# Reshaping a minibinder against a Bacteroides DUF4248 protein

The starting design is a helical minibinder of 71 residues that lays its first two helices against a DUF4248 domain-containing protein from Bacteroides. Every structure and binding outcome described here is a computational prediction rather than a measurement.

Target sequence: MITTTEEPAFLIRSYGKGELAALYLPHLHPRSALASFNDWIGRFPGLGTALQQAGLAANARRYTPAQVKLIVGALGEP

Starting binder: SALEALRAVVETLARRRDLSRDELEDRIRNLAKVFSREMGIDENEIVDVFARALAPVGFTEEEVEVIVDEQ

The two are predicted to dock like this:
């Protein structure tokens, strides 16, 4: 058994947008992961609006814990 | 509105073929907590949204009330 094969639990906390995108898309270059992740959120019906209602500003660089909970609720854990 | 957004998210999840019933319940329970606790949305309105969005996949209003009431 390789100790590095243990899956760590995903923690609900504040994340940078790029930080969270990299968790969902760890194989992509950071800019590509962020762009793809933004597209995922934008295409999921209602998710962008729910994030705005939860306080996400258009120019935000981070998600709050509540916003992370919304994302995980819609998309599942990374 | 927040409720329209919630309905859209839940309807999308309900249409997913790759979620077990337990997984779907877990997702909507967590969404209910965020909308009520963090966003201040009235729980009775959340129940109404869930009951309508989840009826096609076999949730009763009573089951929805239990899910929303779980702290």
């Amino acid at each position: 058994m390789i100790t590095t094969t243990e899956e760590p639990a995903f923690l609900i906390r504040s994340y940078g947008k790029g930080e969270l995108a990299a968790l969902y898309l760890p194989h992509l270059h950071p800019r590509s992961a962020l762009a793809s992740f933004n597209d995922w959120i934008g295409r999921f019906p209602g998710l962008g609006t729910a994030l705005q209602q939860a306080g996400l500003a258009a120019n935000a660089r981070r998600y709050t814990p509540a916003q992370v909970k919304l994302i995980v609720g819609a998309l599942g854990e990374p | 509105s927040a409720l329209e957004a919630l309905r859209a998210v839940v309807e999308t999840l309900a249409r997913r073929r790759d979620l077990s019933r337990d997984e779907l319940e877990d997702r909507i329970r967590n969404l209910a907590k965020v909308f009520s606790r963090e966003m201040g949305i009235d729980e009775n309105e959340i129940v109404d949204v869930f009951a309508r969005a989840l009826a096609p996949v076999g949730f009763t209003e009573e089951e929805v009330e239990v899910i929303v009431d779980e702290q």

On binder helix 1, Ala2 meets target Gln53, and Ala5 sits against target Gly46, Thr49 and Ala50. Binder Ala8, Val9, Thr12 and Leu13 cover the target's Phe44–Gly46 loop, with Leu13 also reaching target Ala74.

On helix 2, binder Arg27 hydrogen-bonds to the backbone of target Gly73 and Ala74. Binder Val34, Phe35 and Glu38 lie along target Ala66, Lys69 and Leu70, while binder Met39 rests on target Gln53 and Ala54. This design begins as the current lead, against which each mutant is compared.

## S1L, A5H and R27N

Together, S1L, A5H and R27N are expected to reduce affinity sharply. Binder Ser1 only grazes target Thr49 and Gln53, but histidine needs much more room than the closely fitted Ala5, and asparagine is probably too short to replace Arg27's hydrogen bonds. The mutant has no reliable predicted placement, so these explanations are inferred from the lead.

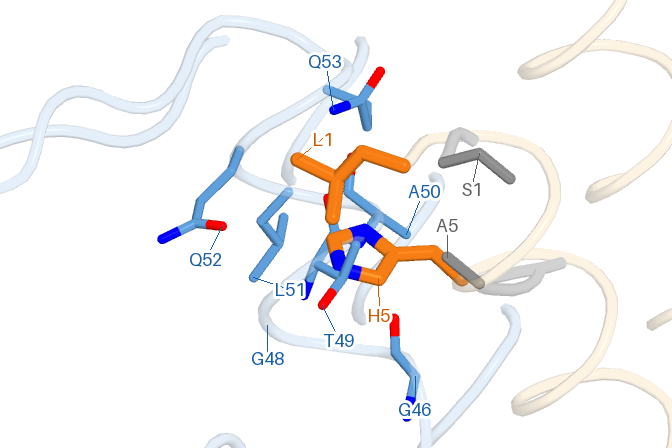
A5H and S1L, laid onto the starting pose near target Gly46, Thr49, Ala50 and Gln53, with old side chains gray, new ones orange and target residues blue. Only one of the repeated predictions is pictured each time, with dashes for its possible hydrogen bonds; the text follows the consensus of the predictions, so the two can differ.

## T12V, V34Y and M39I

The predicted effect of T12V, V34Y and M39I is strongly negative, and no clear binding mode emerges. Binder Thr12 loses its hydroxyl beside target Phe44, and flexible Met39 becomes a stiffer, branched residue. Tyrosine may also be too large for the spot binder Val34 occupies on target Lys69 and Leu70.

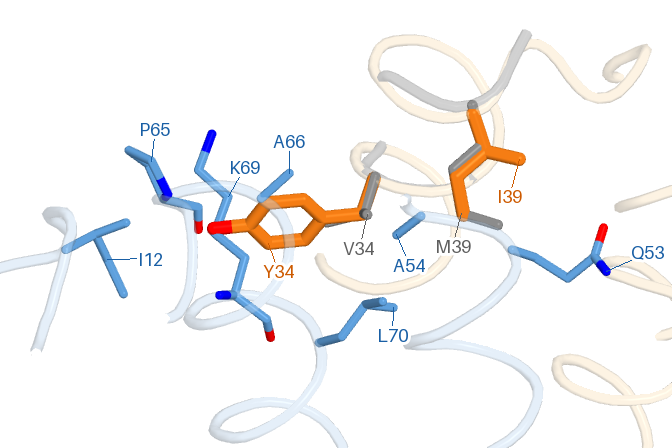
V34Y and M39I, overlaid on the starting pose beside target Gln53, Ala54, Lys69 and Leu70.

## A5T and M39L

A large drop in affinity is expected from A5T with M39L. The mutant cannot be placed with confidence. Threonine branches right next to the backbone, which could crowd target Gly46, Thr49 and Ala50, while leucine reshapes the contact with target Gln53 and Ala54. This pair alone cannot separate the two.

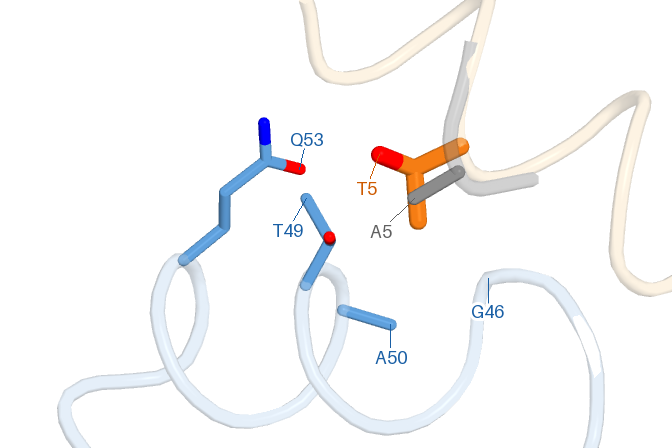
A5T beside target Gly46, Thr49, Ala50 and Gln53.

## V9L, T12G and E70Q

For V9L, T12G and E70Q, the predicted effect is negative. Binder Leu9 keeps Val9's contacts with target Phe44 and Gly46 and adds Leu47, but loses the backbone hydrogen bond to target Pro45. Binder Gly12 hardly reaches target Phe44, and binder Ala5 slips off target Gly46. Position 70, on binder helix 4, makes no lasting contact either way.

Glycine removes packing and tends to destabilize helices, making it a plausible culprit. The starting design remains the current lead.

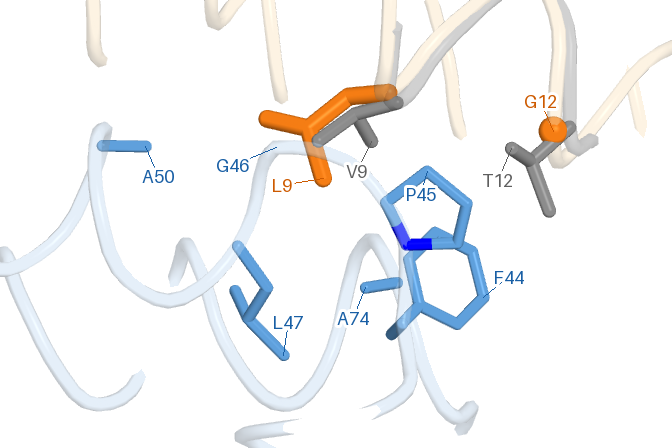
V9L and T12G next to target Phe44, Pro45, Gly46 and Leu47.

## D26R, K33E and M39L

The swaps D26R, K33E and M39L, all on helix 2, are expected to enhance affinity. Binder Lys33 had no steady partner, whereas Glu33 forms a salt bridge with target Lys69. Binder Leu39 preserves the packing on target Gln53 and Ala54, and Arg26, like the aspartate before it, has no stable contact. Binder Asn30 now meets target Lys69 and binder Phe35 reaches target Ala50, although Leu13 loses target Ala74 and Arg27 loses its hydrogen bond to target Gly73.

The new charge pair is an attractive explanation, though it is not isolated. Leucine's acceptability here also casts suspicion on A5T in the earlier pair. This mutant becomes the current lead, carrying all three swaps forward.

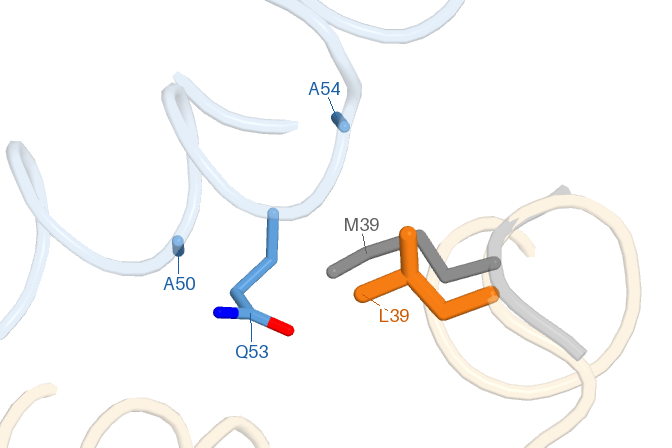
M39L beside target Ala50, Gln53 and Ala54.

## A5L, R26T and E33N

Combining A5L, R26T and E33N has a strongly negative predicted effect, leaving no dependable model of the complex. Leucine adds bulk where binder Ala5 lies close to the target, and neutral asparagine cannot keep the salt bridge to target Lys69. Binder Arg26 has no steady contact to lose in this lead.

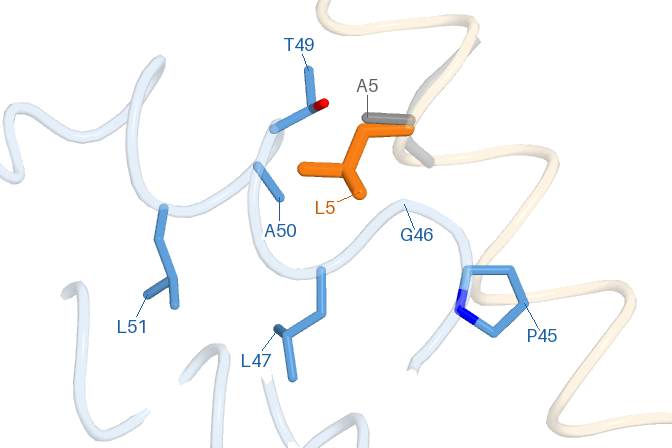
A5L, superimposed on the lead's pose near target Gly46, Thr49 and Ala50.

## T12L, R27E and L39Y

With T12L, R27E and L39Y, affinity is expected to fall steeply, and the binder's position becomes uncertain. In the lead, Arg27 lies over target Gly73 and Gly76 and hydrogen-bonds to the backbone of target Ala74. This is a helix end, where exposed carbonyls should suit a positive donor better than glutamate. The larger residues at binder positions 12 and 39 may also fit poorly.

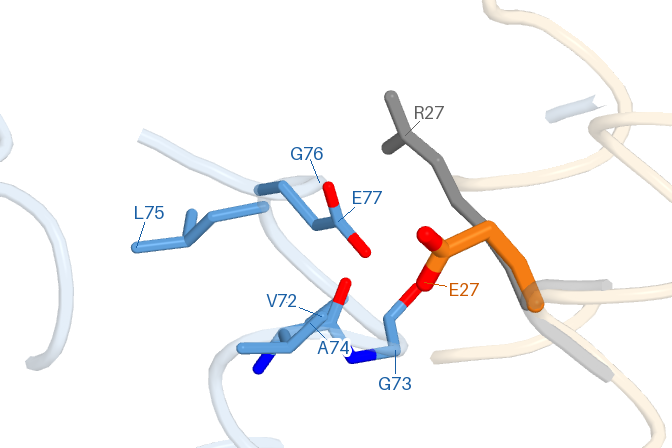
R27E, set in the lead's pose by target Gly73, Ala74, Gly76 and Glu77.

## E23D and R26E

Predicted affinity is essentially unchanged by E23D and R26E. Shortening binder Glu23 removes a glancing contact with target Gly76, and binder Glu26 brings a like charge near target Glu77. Binder Leu13 regains target Ala74 and binder Glu33 adds packing on target Lys69, while Arg27 loses target Gly76. Solvent may soften the repulsion at this rim, or the small changes may cancel. The current lead stays.

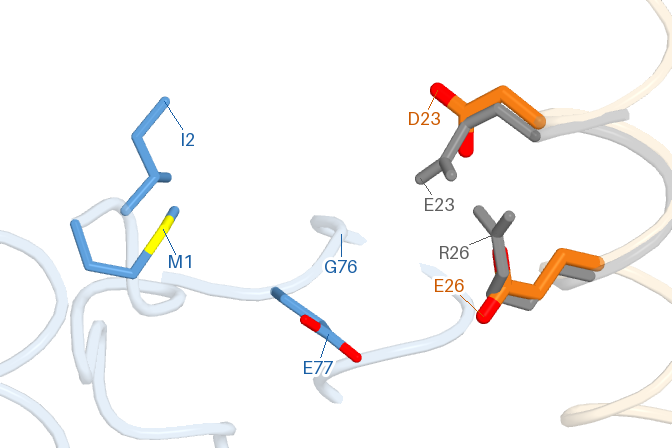
R26E and E23D with target Gly76 and Glu77.

## A5R, R27Y and L31W

The mutant bearing A5R, R27Y and L31W is expected to lose much of its affinity. No convincing pose is found. Arginine and tryptophan probably overfill the spaces held by binder Ala5 and Leu31, the latter against target Leu70 and Gly73. Tyrosine also removes Arg27's charge from the target's helix end.

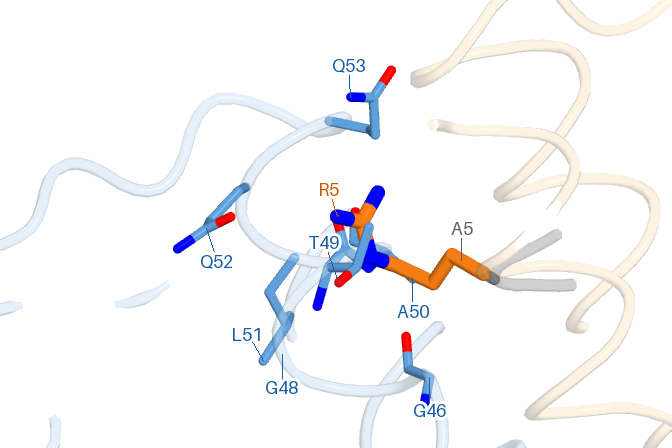
A5R, overlaid on the lead's pose among target Gly46, Thr49, Ala50 and Gln53.

## A2Y, R27T and V34Q

A strongly negative effect is predicted for A2Y, R27T and V34Q, with the docking unresolved. Tyrosine adds a ring beside target Gln53, threonine is unlikely to reach the backbone of target Ala74, and glutamine puts a polar group where valine covered target Leu70. Any of these could contribute.

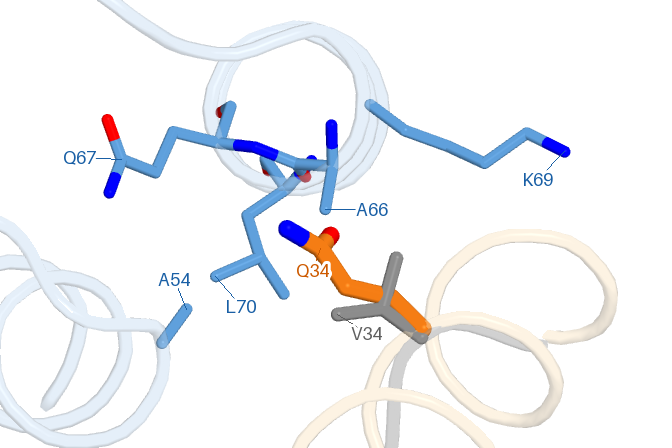
V34Q, placed in the lead's pose near target Ala66, Lys69 and Leu70.

## V9W and T12M

Swapping in V9W and T12M is expected to reduce affinity greatly. In the lead, Val9 nestles among target Phe44, Gly46 and Ala74, and Thr12 covers target Phe44 and Pro45. A rigid indole and a longer neighbour may push helix 1 off this loop, though there is no trustworthy pose to confirm it.

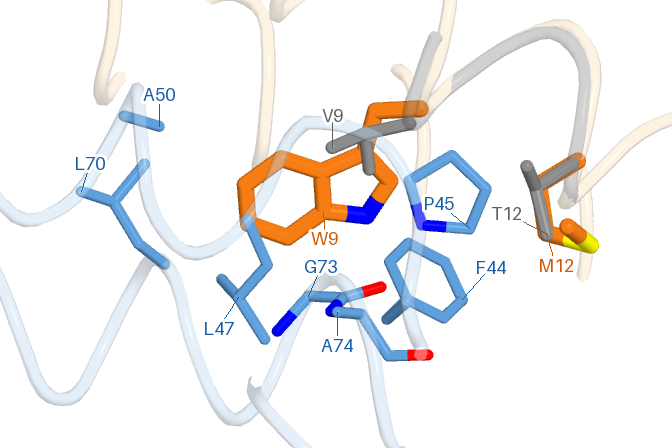
V9W and T12M with target Phe44, Pro45, Leu47 and Ala74.

## R27L, E33Q and E38S

The predicted effect of R27L, E33Q and E38S is severely negative, and the binder finds no well-defined seat. Leucine's side chain cannot hydrogen-bond to target Ala74, glutamine lacks the charge to pair with target Lys69, and serine offers less surface to target Ala66. Helix 2 probably loses several supports at once.

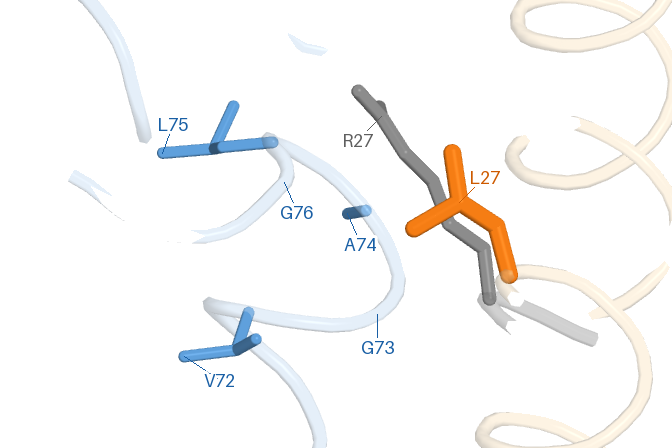
R27L near target Gly73, Ala74 and Gly76.

## A2F, V9I and E38Q

Much weaker binding is predicted for A2F, V9I and E38Q. Phenylalanine may crowd target Gln53, isoleucine enlarges binder Val9 while keeping its restrictive branch near the backbone, and glutamine removes a charge beside target Ala66. With no reliable pose, the contacts do not settle the cause.

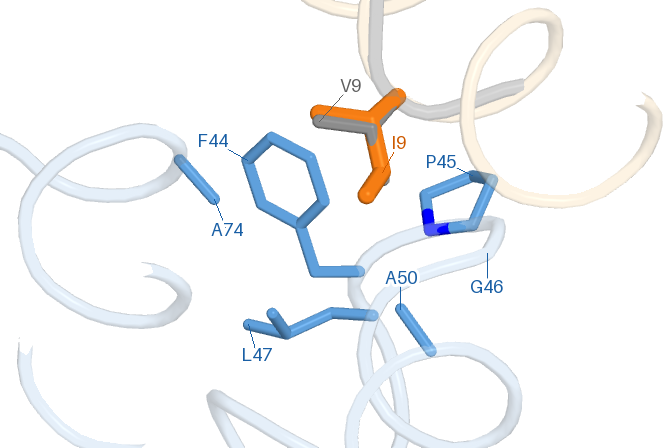
V9I among target Phe44, Gly46, Leu47 and Ala74.

## V9L and N30L

Pairing V9L with N30L has a positive predicted effect. Binder Leu9 retains target Phe44 and Gly46 and reaches Leu47, giving up target Ala74 and the backbone hydrogen bond to Pro45. Binder Leu30 lies on target Val72 and Gly73, where asparagine had touched Lys69, and binder Glu33 now packs against that lysine as well as pairing with it.

Both leucines find new nonpolar partners, which plausibly explains the gain, although neither is tested alone. V9L also appeared in the mutant with T12G, strengthening the suspicion that glycine caused that loss. Both swaps join the current lead.

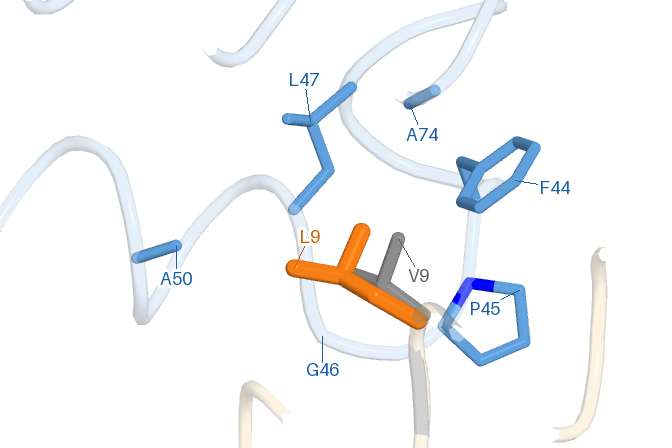
V9L beside target Phe44, Gly46 and Leu47.

## T12I, R27E and L39F

Introducing T12I, R27E and L39F is expected to reduce affinity drastically, and the bound arrangement is uncertain. Glutamate again replaces the donor to the backbone of target Ala74. Isoleucine adds bulk by target Phe44 and Pro45, and phenylalanine does so by target Gln53 and Ala54, so the charge reversal cannot take all the blame.

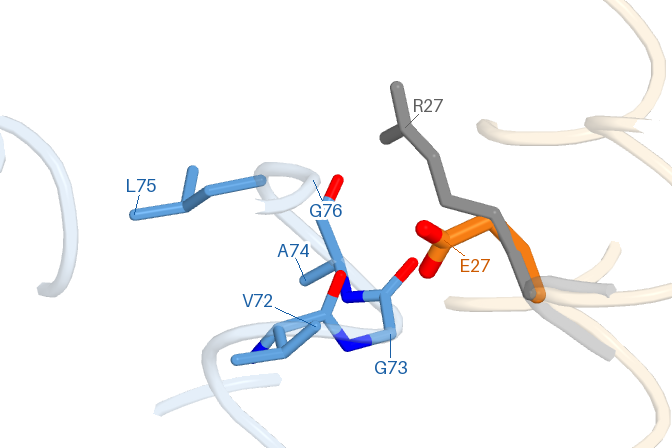
R27E, laid onto the lead's pose beside target Gly73, Ala74 and Gly76.

## T12W, E33Y and V34M

For T12W, E33Y and V34M, the predicted effect is strongly negative. No credible complex emerges. Tyrosine forfeits the salt bridge to target Lys69, while tryptophan and methionine may overfill the sites by target Phe44 and Leu70. The current lead is kept.

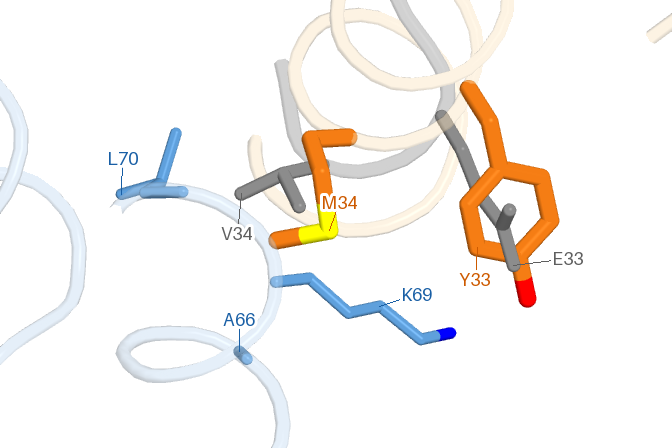
V34M and E33Y with target Ala66, Lys69 and Leu70.

## The resulting design: V9L, D26R, N30L, K33E and M39L

The best design carries these five swaps. It has a confidently modelled interface and is expected to bind far better than the start.

Final binder: SALEALRALVETLARRRDLSRDELERRIRLLAEVFSRELGIDENEIVDVFARALAPVGFTEEEVEVIVDEQ

In this model, binder Arg26 also forms a salt bridge with target Glu77, a contact absent when the arginine first appeared.

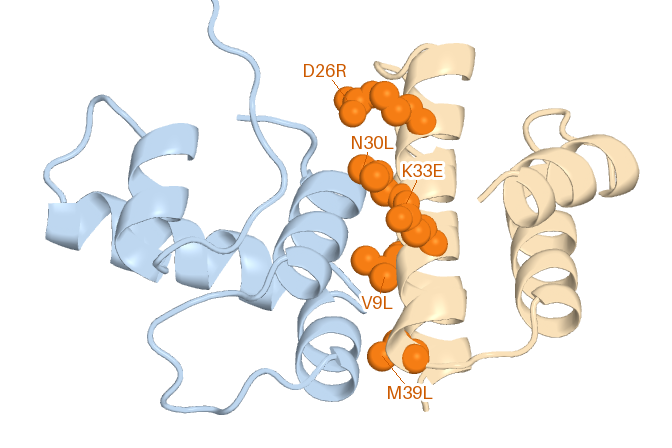
The final complex, with the target pale blue, the binder pale orange and side chains that differ from the start as orange spheres.

## What this target wants from a binder

On binder helix 1, the predictions favor small residues at positions 2 and 5, close against the target helix bearing Thr49 and Gln53. Binder Ala8, Leu9, Thr12 and Leu13 then supply a mostly nonpolar cover for target Phe44 through Leu47.

On helix 2, they favor arginine at 27 to bond with the backbone of target Ala74, and glutamate at 33 to pair with target Lys69. Binder Leu30, Leu31, Val34, Phe35 and Leu39 provide the hydrophobic face. Charge at rim position 26 seems less important.

The predictions argue against enlarging binder Ala2, Ala5 or Val34, replacing Arg27, neutralizing Glu33, putting glycine or bulky residues at 12, or placing aromatics at 9, 31 or 39. Because these swaps all came in combinations, each warning is an inference. Overall, the models favor snug aliphatic packing supported by well-placed charged side chains.